# Guess the Mutation: A Nanobody Against a Bacterial MalT-like TPR Domain

The target is a MalT-like TPR region domain-containing protein from bacteria.

Target sequence: MDGLRKAGTTHHLPRGLLTRAWLRSLENYDEGARADLDEAWEIAERGPMRLHMADIHLYRARLFHGVKPCPWKSPQEDLATAERLINECGYHRRDGELADAKQAILGLKHSA

Starting nanobody, numbered sequentially along the chain: EVQLVESGGGLVRAGGSLRLSCAASLRYFTDGNYIIGWFRQDPGKEREFVAAIAIEEGLTSYPDSVKGRFTISKDNARNAVYLQMNNLKPEDTAVYYCAVFEEGSRYISEAAYWGQGTQVTVSS

This is the structural model for those sequences.
Amino acid sequence: MDGLRKAGTTHHLPRGLLTRAWLRSLENYDEGARADLDEAWEIAERGPMRLHMADIHLYRARLFHGVKPCPWKSPQEDLATAERLINECGYHRRDGELADAKQAILGLKHSA
Amino acid sequence: EVQLVESGGGLVRAGGSLRLSCAASLRYFTDGNYIIGWFRQDPGKEREFVAAIAIEEGLTSYPDSVKGRFTISKDNARNAVYLQMNNLKPEDTAVYYCAVFEEGSRYISEAAYWGQGTQVTVSS
């Protein structure tokens, strides 16, 4: 993280925070993972960094859908927001991840 | 096709060191965001997280039980991840597995692949 904060690499900082949140989730350190996602959001919102905002909502949903209580409004709302941003921005590189998250959280299958 | 292979396990006295290797498919070092991690398991118990590294960014994570004693690292040239285990204790005795996780997966059950495991035994 500290290296990402140096040399004016602010637009890469939300990605590093997403990665650390992911690592922390695998470790079952949900409090730290939540804090990293919240910091990533503060940075992305100020940009605004709409592609990062989509990624953050997708990570919130995927990493925390089994965690009670949900730290944010709901995993379902995070998914809906991520989908909206992906489609609005043409960020279709994430279509597979979005479909996987829908299956895991909502039980929806990939359309053929 | 083989995705992950562990090696380097063995018998060591308490206080000793071992280095585990996880030879992995090239694609995990070139084709997107992956985490490769080490887990360990006693018979009849669930696999316990030991260390992980995010391959693209090099970020690492450890639980308190091994922090300061274990170090995970990667070697892009050899498509390998290593676990250096120092100051080993009898409670570190377990089968050690490497696993690879695709972006956004969180639970142990969501690993894309597991290695076959390598035994580490630490005697008093």
């Amino acid at each position: 993280m500290d290296g990402l904060r140096k040399a004016g690499t602010t637009h890469h900082l939300p990605r590093g925070l997403l990665t650390r949140a992911w690592l922390r989730s695998l470790e079952n350190y949900d409090e730290g993972a939540r804090a990293d996602l919240d910091e990533a959001w503060e940075i992305a919102e100020r940009g605004p960094m709409r592609l990062h905002m989509a990624d953050i909502h997708l990570y919130r949903a995927r990493l925390f859908h089994g965690v009670k209580p949900c730290p944010w409004k709901s995993p379902q709302e995070d998914l809906a927001t991520a989908e909206r941003l992906i489609n609005e921005c043409g960020y279709h590189r994430r279509d597979g991840e979005l479909a996987d998250a829908k299956q895991a959280i909502l039980g929806l299958k990939h359309s053929a | 096709e083989v995705q992950l292979v562990e090696s380097g396990g063995g018998l060591v006295r308490a206080g000793g060191s071992l280095r585990l290797s996880c030879a992995a498919s090239l694609r995990y070092f070139t084709d997107g965001n992956y985490i490769i991690g080490w887990f360990r398991q006693d018979p009849g118990k669930e696999r316990e997280f030991v260390a992980a590294i995010a391959i693209e960014e090099g970020l690492t994570s450890y639980p308190d039980s091994v922090k300061g004693r274990f170090t995970i690292s990667k070697d892009n040239a050899r498509n390998a991840v290593y676990l250096q285990m120092n100051n080993l204790k009898p409670e570190d005795t377990a089968v050690y597995y490497c696993a690879v996780f695709e972006e956004g997966s969180r639970y142990i059950s969501e690993a894309a692949y597991w290695g076959q495991g390598t035994q580490v035994t630490v005697s008093s």

Every structure and binding outcome here is computed; none has been measured.

## 1. Y107K

The starting design is the first incumbent. Relative to it, is the Y107K mutant, changed in CDR3, predicted to be a tighter or a looser binder of the target?

Prediction: looser. Binder Y107 lies lightly against target L26, H65 and G66. K107 keeps only a slight touch on L26 and adds one on N28. Nearby, binder E103 gives up its contact with target Y59. A likely reason is that lysine's flexible chain cannot replace the broad aromatic ring. The incumbent stays.

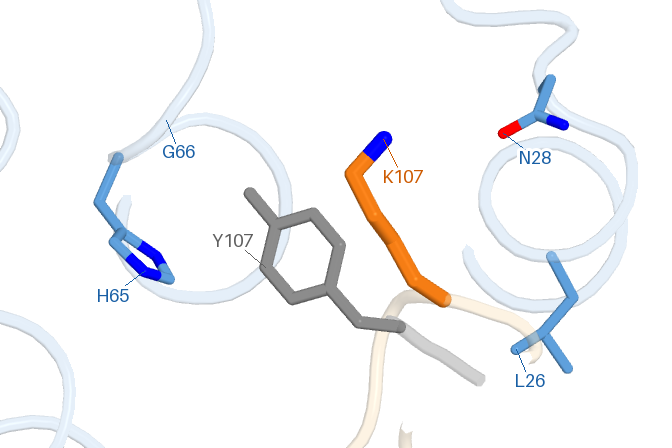
Y107K near target residues L26, N28, H65 and G66, with the old side chain gray, the new one orange and the target blue. The close-ups each come from a single predicted structure, whose polar contacts are dashed; only those that persist from model to model count as bonds in the text.

## 2. E56D and Y107S

May I ask whether this mutant, with E56D in CDR2 and Y107S in CDR3, is predicted to bind the target less or more avidly than the incumbent?

Prediction: less avidly. Binder residue 56 has no steady target contact as either E or D. S107, however, loses the light contacts that Y107 makes with target L26, H65 and G66. Serine is probably too small to reach them, though the two mutations were not separated. The incumbent stays.

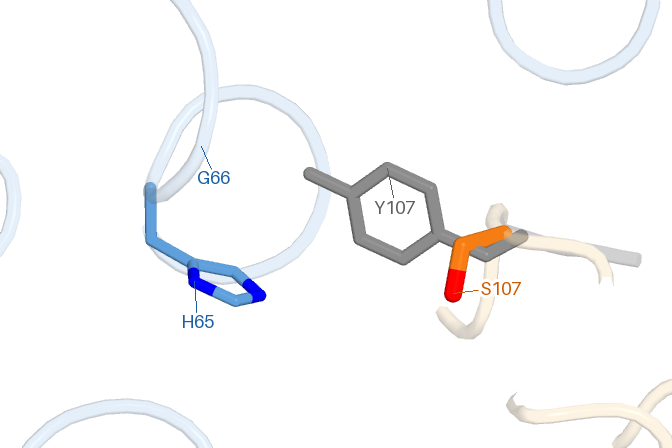
Y107S near target residues H65 and G66.

## 3. L59E and G104S

Does predicted binding survive L59E in CDR2 together with G104S in CDR3?

Prediction: no, it weakens greatly. Binder L59 rests against target T19 and R20, while E59 only grazes G16 and T19. S104 has no steady contact, where G104 lightly touches W22, Y59, R62 and L63. The shorter reach of the contacts at both positions may matter, but the pair cannot be divided into separate effects. The incumbent stays.

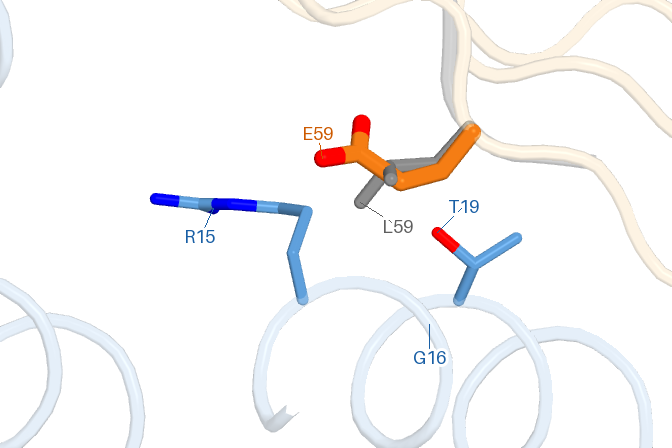
L59E near target residues R15, G16 and T19, with the old binder laid onto the new pose.

## 4. Y107N

Is the Y107N mutant, changed in CDR3, predicted to be a poorer binder of the target than the incumbent?

Prediction: yes, a poorer binder. N107 keeps a faint touch on target L26 but leaves H65 and G66. Elsewhere, binder R106 loses its salt bridge with target D30. As with lysine, the likely problem is the missing aromatic ring, since asparagine is polar but small. The incumbent stays.

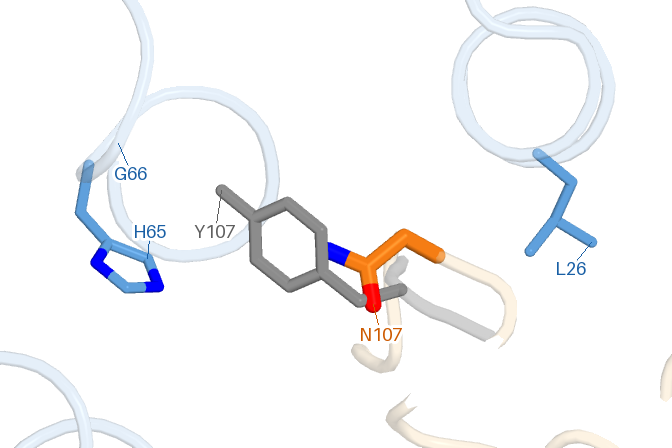
Y107N near target residues L26, H65 and G66.

## 5. E102K and E103L

Relative to the incumbent, is the mutant with E102K and E103L, both in CDR3, predicted to be a tighter or a looser binder?

Prediction: tighter. Binder E103 forms a salt bridge with target R94 but also sits near the like-charged E97. L103 gives up that salt bridge and instead nestles against L58, Y59, R94 and E97, keeping its backbone hydrogen bond to R62. K102 lightly touches W22 and D100. Relief of the repulsion from E97 may help, but neither mutation can claim the gain alone. Both carry forward in the new incumbent.

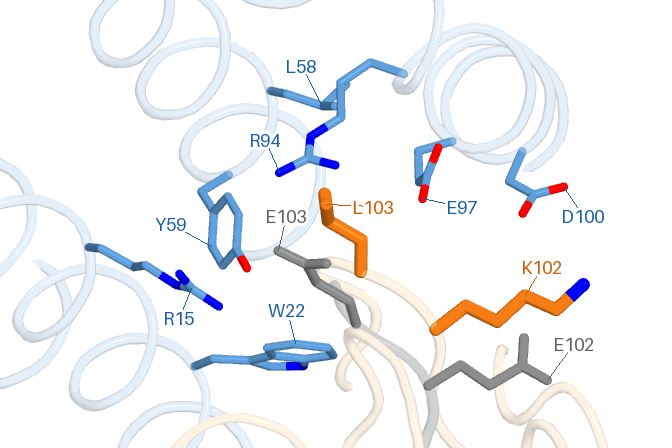
E102K and E103L near target residues R15, W22, L58, Y59, R94, E97 and D100.

## 6. Y34F and I35D

May I ask whether this mutant, with Y34F and I35D in CDR1, is predicted to bind less or more avidly than the incumbent?

Prediction: less avidly. Binder I35 sits against target W22, L23 and L26; D35 keeps only W22. F34 loses the faint touch that Y34 makes with W22. A plausible reason is that a charged side chain suits this largely nonpolar patch poorly. New contacts from binder K102 and Y107 do not rescue the pair. The incumbent stays.

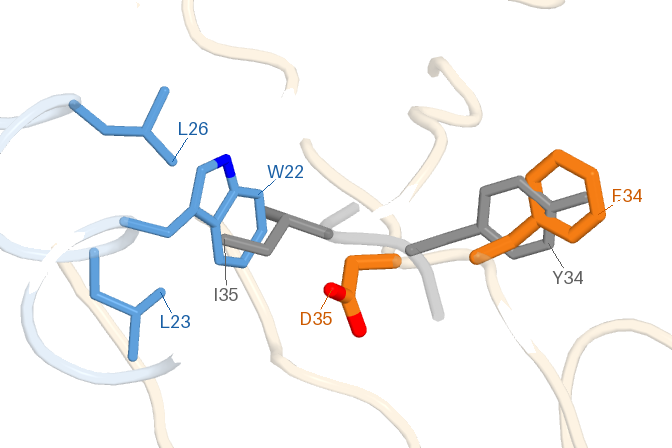
Y34F and I35D near target residues W22, L23 and L26.

## 7. G32D and I35L

Does predicted binding survive G32D and I35L, both in CDR1?

Prediction: yes, and it improves. Binder G32 has no steady target contact, whereas D32 forms a salt bridge with target R15. L35 stays nonpolar and keeps W22 and L23, though it leaves L26. The new pairing of opposite charges may contribute, but this mutant does not show which mutation matters. Both carry forward in the new incumbent.

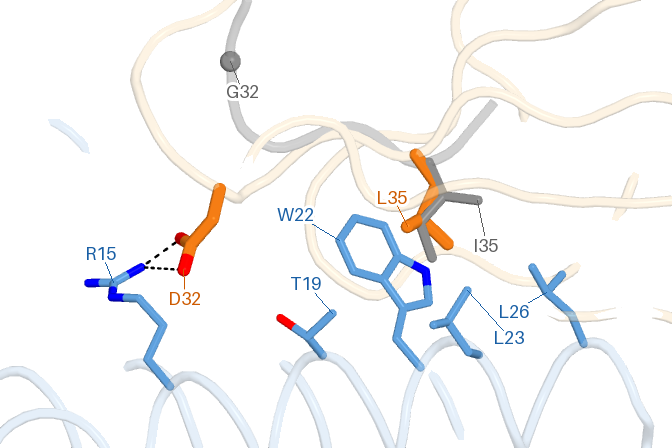
G32D and I35L near target residues R15, T19, W22, L23 and L26.

## 8. S105P and Y107Q

Is the mutant with S105P and Y107Q, both in CDR3, predicted to be a poorer binder than the incumbent?

Prediction: yes, a much poorer one. In the incumbent, the backbone of binder S105 hydrogen-bonds to target W22, and the side chain of Y107 hydrogen-bonds to the backbone of L63 and G66 while lying against H65. P105 touches W22 without that hydrogen bond, and Q107 has no steady contact. The combined loss of hydrogen bonds probably hurts, with the shares unknown. The incumbent stays.

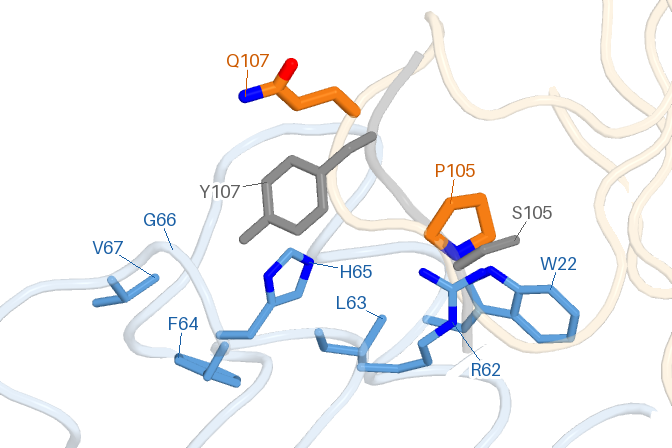
S105P and Y107Q near target residues W22, R62, L63, F64, H65, G66 and V67.

## 9. L35F and Y107S

Relative to the incumbent, is the mutant with L35F in CDR1 and Y107S in CDR3 predicted to be a tighter or a looser binder?

Prediction: much looser. F35 still meets target W22 and L23, as L35 does. S107 loses the incumbent tyrosine's hydrogen bonds to the backbone of L63 and G66, along with its contact with H65. Serine's small size is a likely handicap, but the larger ring at 35 came with it, so blame cannot be assigned. The incumbent stays.

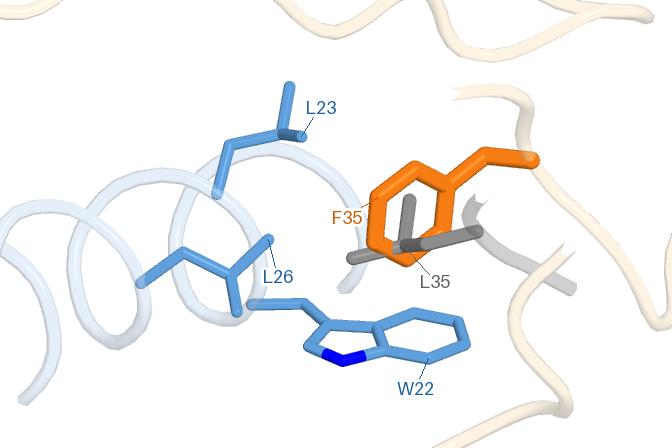
L35F near target residues W22, L23 and L26.

## 10. S105G

May I ask whether the S105G mutant, changed in CDR3, is predicted to bind less or more avidly than the incumbent?

Prediction: more avidly. G105 keeps the backbone hydrogen bond to target W22. Binder L103 regains its backbone hydrogen bond to R62, while Y107 loses one to the backbone of L63. It seems the serine side chain is not needed here, but the contacts do not fully explain why its removal helps. S105G carries forward in the new incumbent.

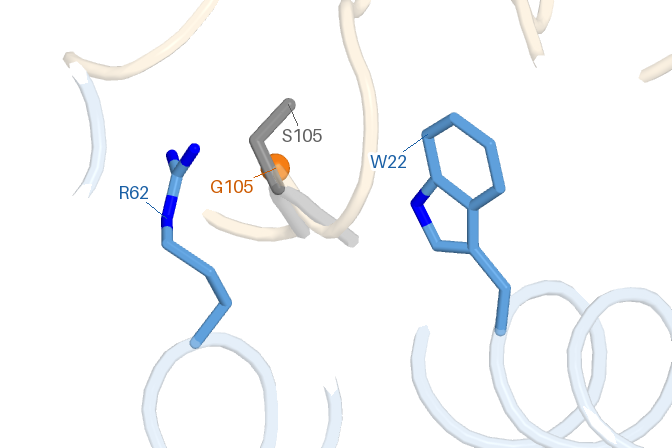
S105G near target residues W22 and R62.

## 11. D32G

Does predicted binding survive D32G, in CDR1, intact?

Prediction: yes, about intact. In the incumbent's model, binder D32 now forms its salt bridge with target R94 instead of R15. G32 has no steady contact, yet predicted affinity hardly shifts. This charge pair may therefore add little in the present design. The incumbent stays, with D32 in place.

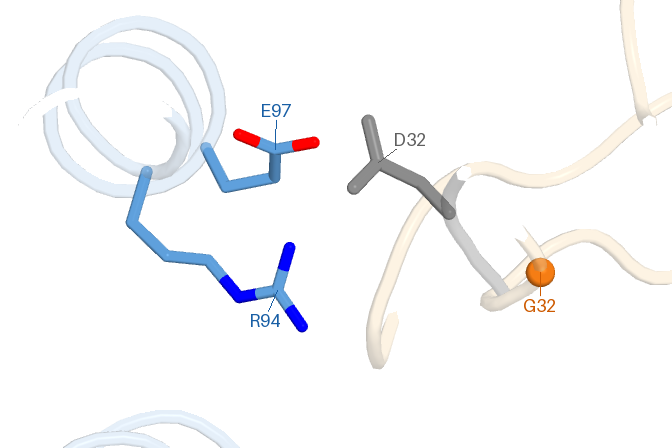
D32G near target residues R94 and E97.

## 12. L35Y and E110W

Is the mutant with L35Y in CDR1 and E110W in CDR3 predicted to be a poorer binder than the incumbent?

Prediction: yes, a much poorer one. Binder E110 has a salt bridge with target R62 and a hydrogen bond to H65. W110 replaces these with contacts against R62, A104 and I105. Y35 gains hydrogen bonds to T19 and Y59 but leaves L23. Losing the negative charge opposite R62 may be costly, though the pair leaves this unproven. The incumbent stays.

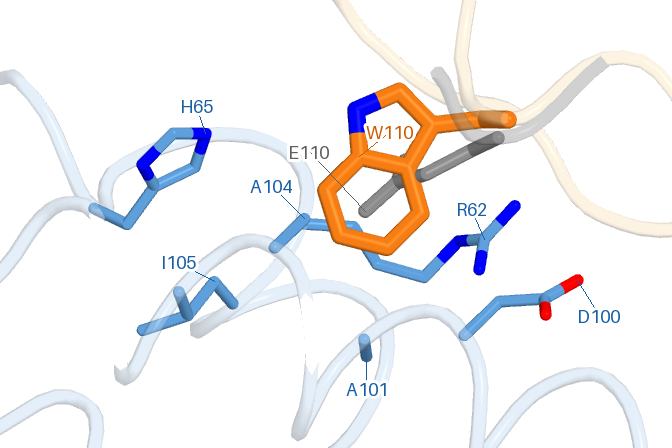
E110W near target residues R62, H65, D100, A101, A104 and I105, with the old binder laid onto the new pose.

## 13. A54V and G104L

Relative to the incumbent, is the mutant with A54V in CDR2 and G104L in CDR3 predicted to be a tighter or a looser binder?

Prediction: looser. Both new side chains gain contacts: V54 with target T19, W22 and L23, and L104 with L58, Y59, R62 and L63. Meanwhile, binder L35 leaves L23, and L103 loses L58 and its backbone hydrogen bond to R62. The added bulk may disturb neighbors that already fit. The incumbent stays.

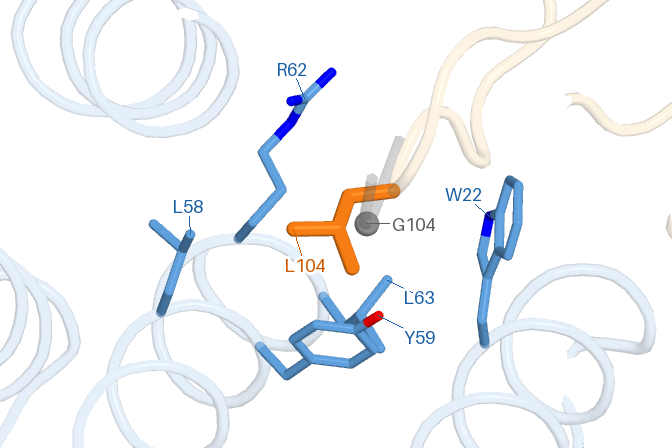
G104L near target residues W22, L58, Y59, R62 and L63.

## 14. E57N and G104Y

May I ask whether this mutant, with E57N in CDR2 and G104Y in CDR3, is predicted to bind less or more avidly than the incumbent?

Prediction: much less avidly. Y104 gains hydrogen bonds to target D55 and R94 and broad contact around them. N57, however, loses E57's hydrogen bond to T19, and binder L103 leaves L58 and R94 and loses its backbone hydrogen bond to R62. Tyrosine's bulk may crowd L103, but the effect of E57N is not separated. The incumbent stays.

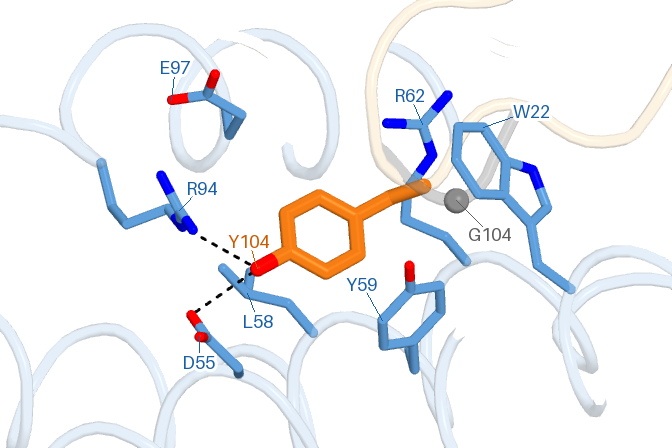
G104Y near target residues W22, D55, L58, Y59, R62, R94 and E97.

## 15. G105Q and R106Y

Does predicted binding survive G105Q and R106Y, both in CDR3?

Prediction: no, it weakens greatly. Binder R106 has a salt bridge with target D30 and hydrogen bonds to N28 and to the backbone of S25 and L63. Y106 trades all of these for contact with W22, R62 and L63. Q105 also loses the backbone hydrogen bond to W22. Tyrosine's lack of positive charge is a likely part of the problem. The incumbent stays.

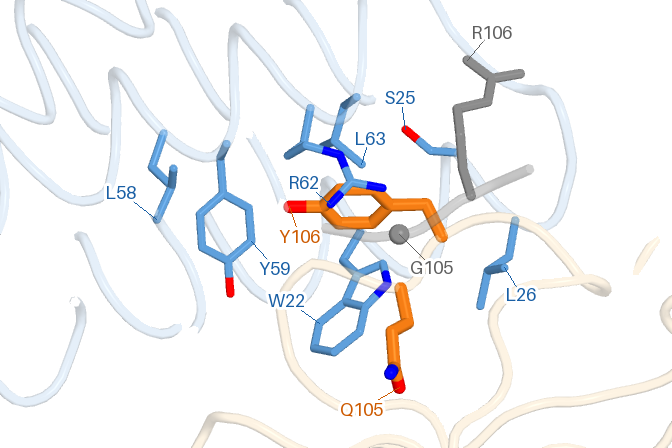
G105Q and R106Y near target residues W22, S25, L26, L58, Y59, R62 and L63.

## 16. S61L and G104D

Is the mutant with S61L in CDR2 and G104D in CDR3 predicted to be a poorer binder than the incumbent?

Prediction: yes, a much poorer one. The modelled pose is too uncertain for its new contacts to be read. In the incumbent, binder S61 hydrogen-bonds to target E27 and to the backbone of L23. Leucine's side chain cannot form such bonds, which may explain part of the drop. The incumbent stays.

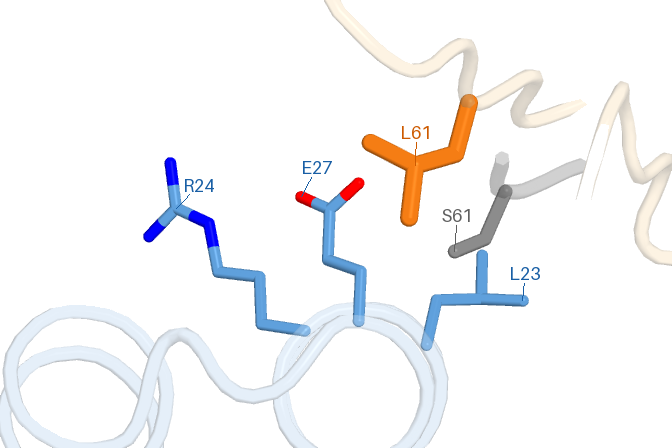
S61L near target residues L23, R24 and E27.

## 17. A52D and K102V

Relative to the incumbent, is the mutant with A52D in CDR2 and K102V in CDR3 predicted to be a tighter or a looser binder?

Prediction: much looser. Again, the modelled pose is too unsure to compare in detail. In the incumbent, binder K102 forms a salt bridge with target D100, and A52 lightly touches L23 and L26. Uncharged valine cannot keep that salt bridge, a possible reason that leaves A52D's share open. The incumbent stays.

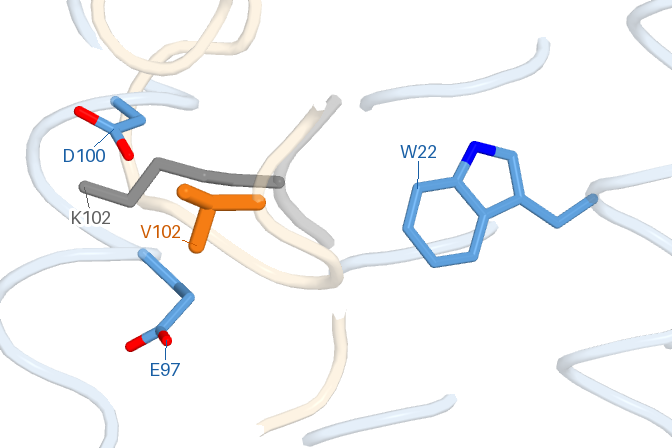
K102V near target residues W22, E97 and D100, with the mutant laid onto the earlier design's pose.

## 18. L103V and G105Y

May I ask whether this mutant, with L103V and G105Y in CDR3, is predicted to bind less or more avidly than the incumbent?

Prediction: about equally avidly. Y105 keeps the backbone hydrogen bond to target W22 and adds side-chain hydrogen bonds to the backbone of D100 and A101. V103 keeps its backbone hydrogen bond to R62 but leaves L58, R94 and E97, and binder E110 loses its salt bridge with R62. Gains and losses may roughly cancel. The incumbent stays.

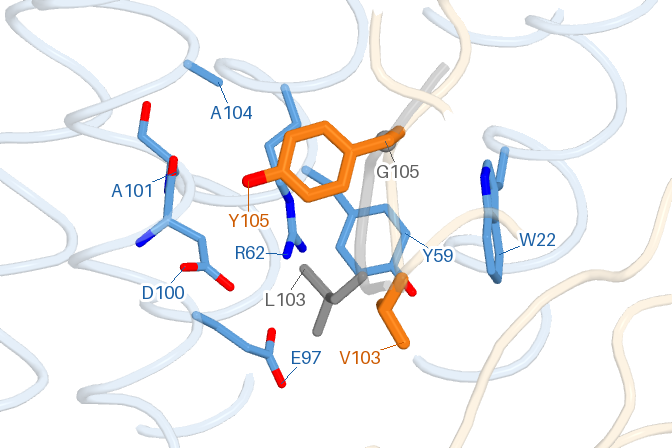
L103V and G105Y near target residues W22, Y59, R62, E97, D100, A101 and A104.

## The final design

The last incumbent is the overall best, predicted to bind far better than the starting design. It carries G32D, I35L, E102K, E103L and S105G.

Final sequence: EVQLVESGGGLVRAGGSLRLSCAASLRYFTDDNYLIGWFRQDPGKEREFVAAIAIEEGLTSYPDSVKGRFTISKDNARNAVYLQMNNLKPEDTAVYYCAVFKLGGRYISEAAYWGQGTQVTVSS

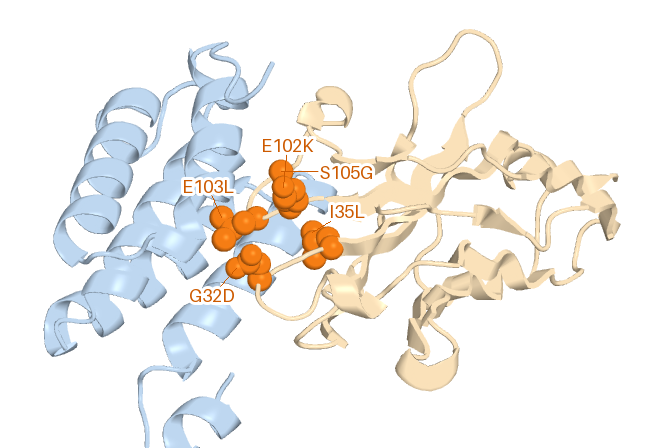
The whole final complex, with the target pale blue, the binder pale orange and the side chains that differ from the start shown as orange spheres.

## What this target wants from a binder

CDR3 carries much of the modelled interface. At binder position 107, the predictions favor tyrosine: lysine and asparagine each fare worse alone, and serine and glutamine appear only in weaker pairs. At 106, arginine suits target D30 and the nearby backbone; tyrosine was tried only alongside G105Q.

At 105, the backbone hydrogen bond to target W22 looks more important than the side chain. Glycine improves on serine, and tyrosine is tolerated beside L103V. The proline and glutamine mutants lose that bond and fare far worse, though each had a partner mutation.

At 103, a nonpolar side chain fits among L58, Y59 and the charged residues R94 and E97. At 102, lysine can pair with D100, and at 110, glutamate can pair with R62. Glycine is the cautious choice at 104, since serine, leucine, tyrosine and aspartate all appear in weaker mutants, but never alone.

In CDR1, position 35 favors a compact nonpolar residue facing W22 and L23. Aspartate, phenylalanine and tyrosine there all come in weaker pairs. Position 32 seems permissive, with aspartate and glycine nearly equal in the later design.

In CDR2, the predictions favor keeping E57 near T19, L59 against T19, and S61 near L23 and E27, although their replacements were never tested alone. Overall, avoid discarding charge pairs or backbone hydrogen bonds merely to gain bulk: several mutants here make more contacts and are still predicted to bind less well.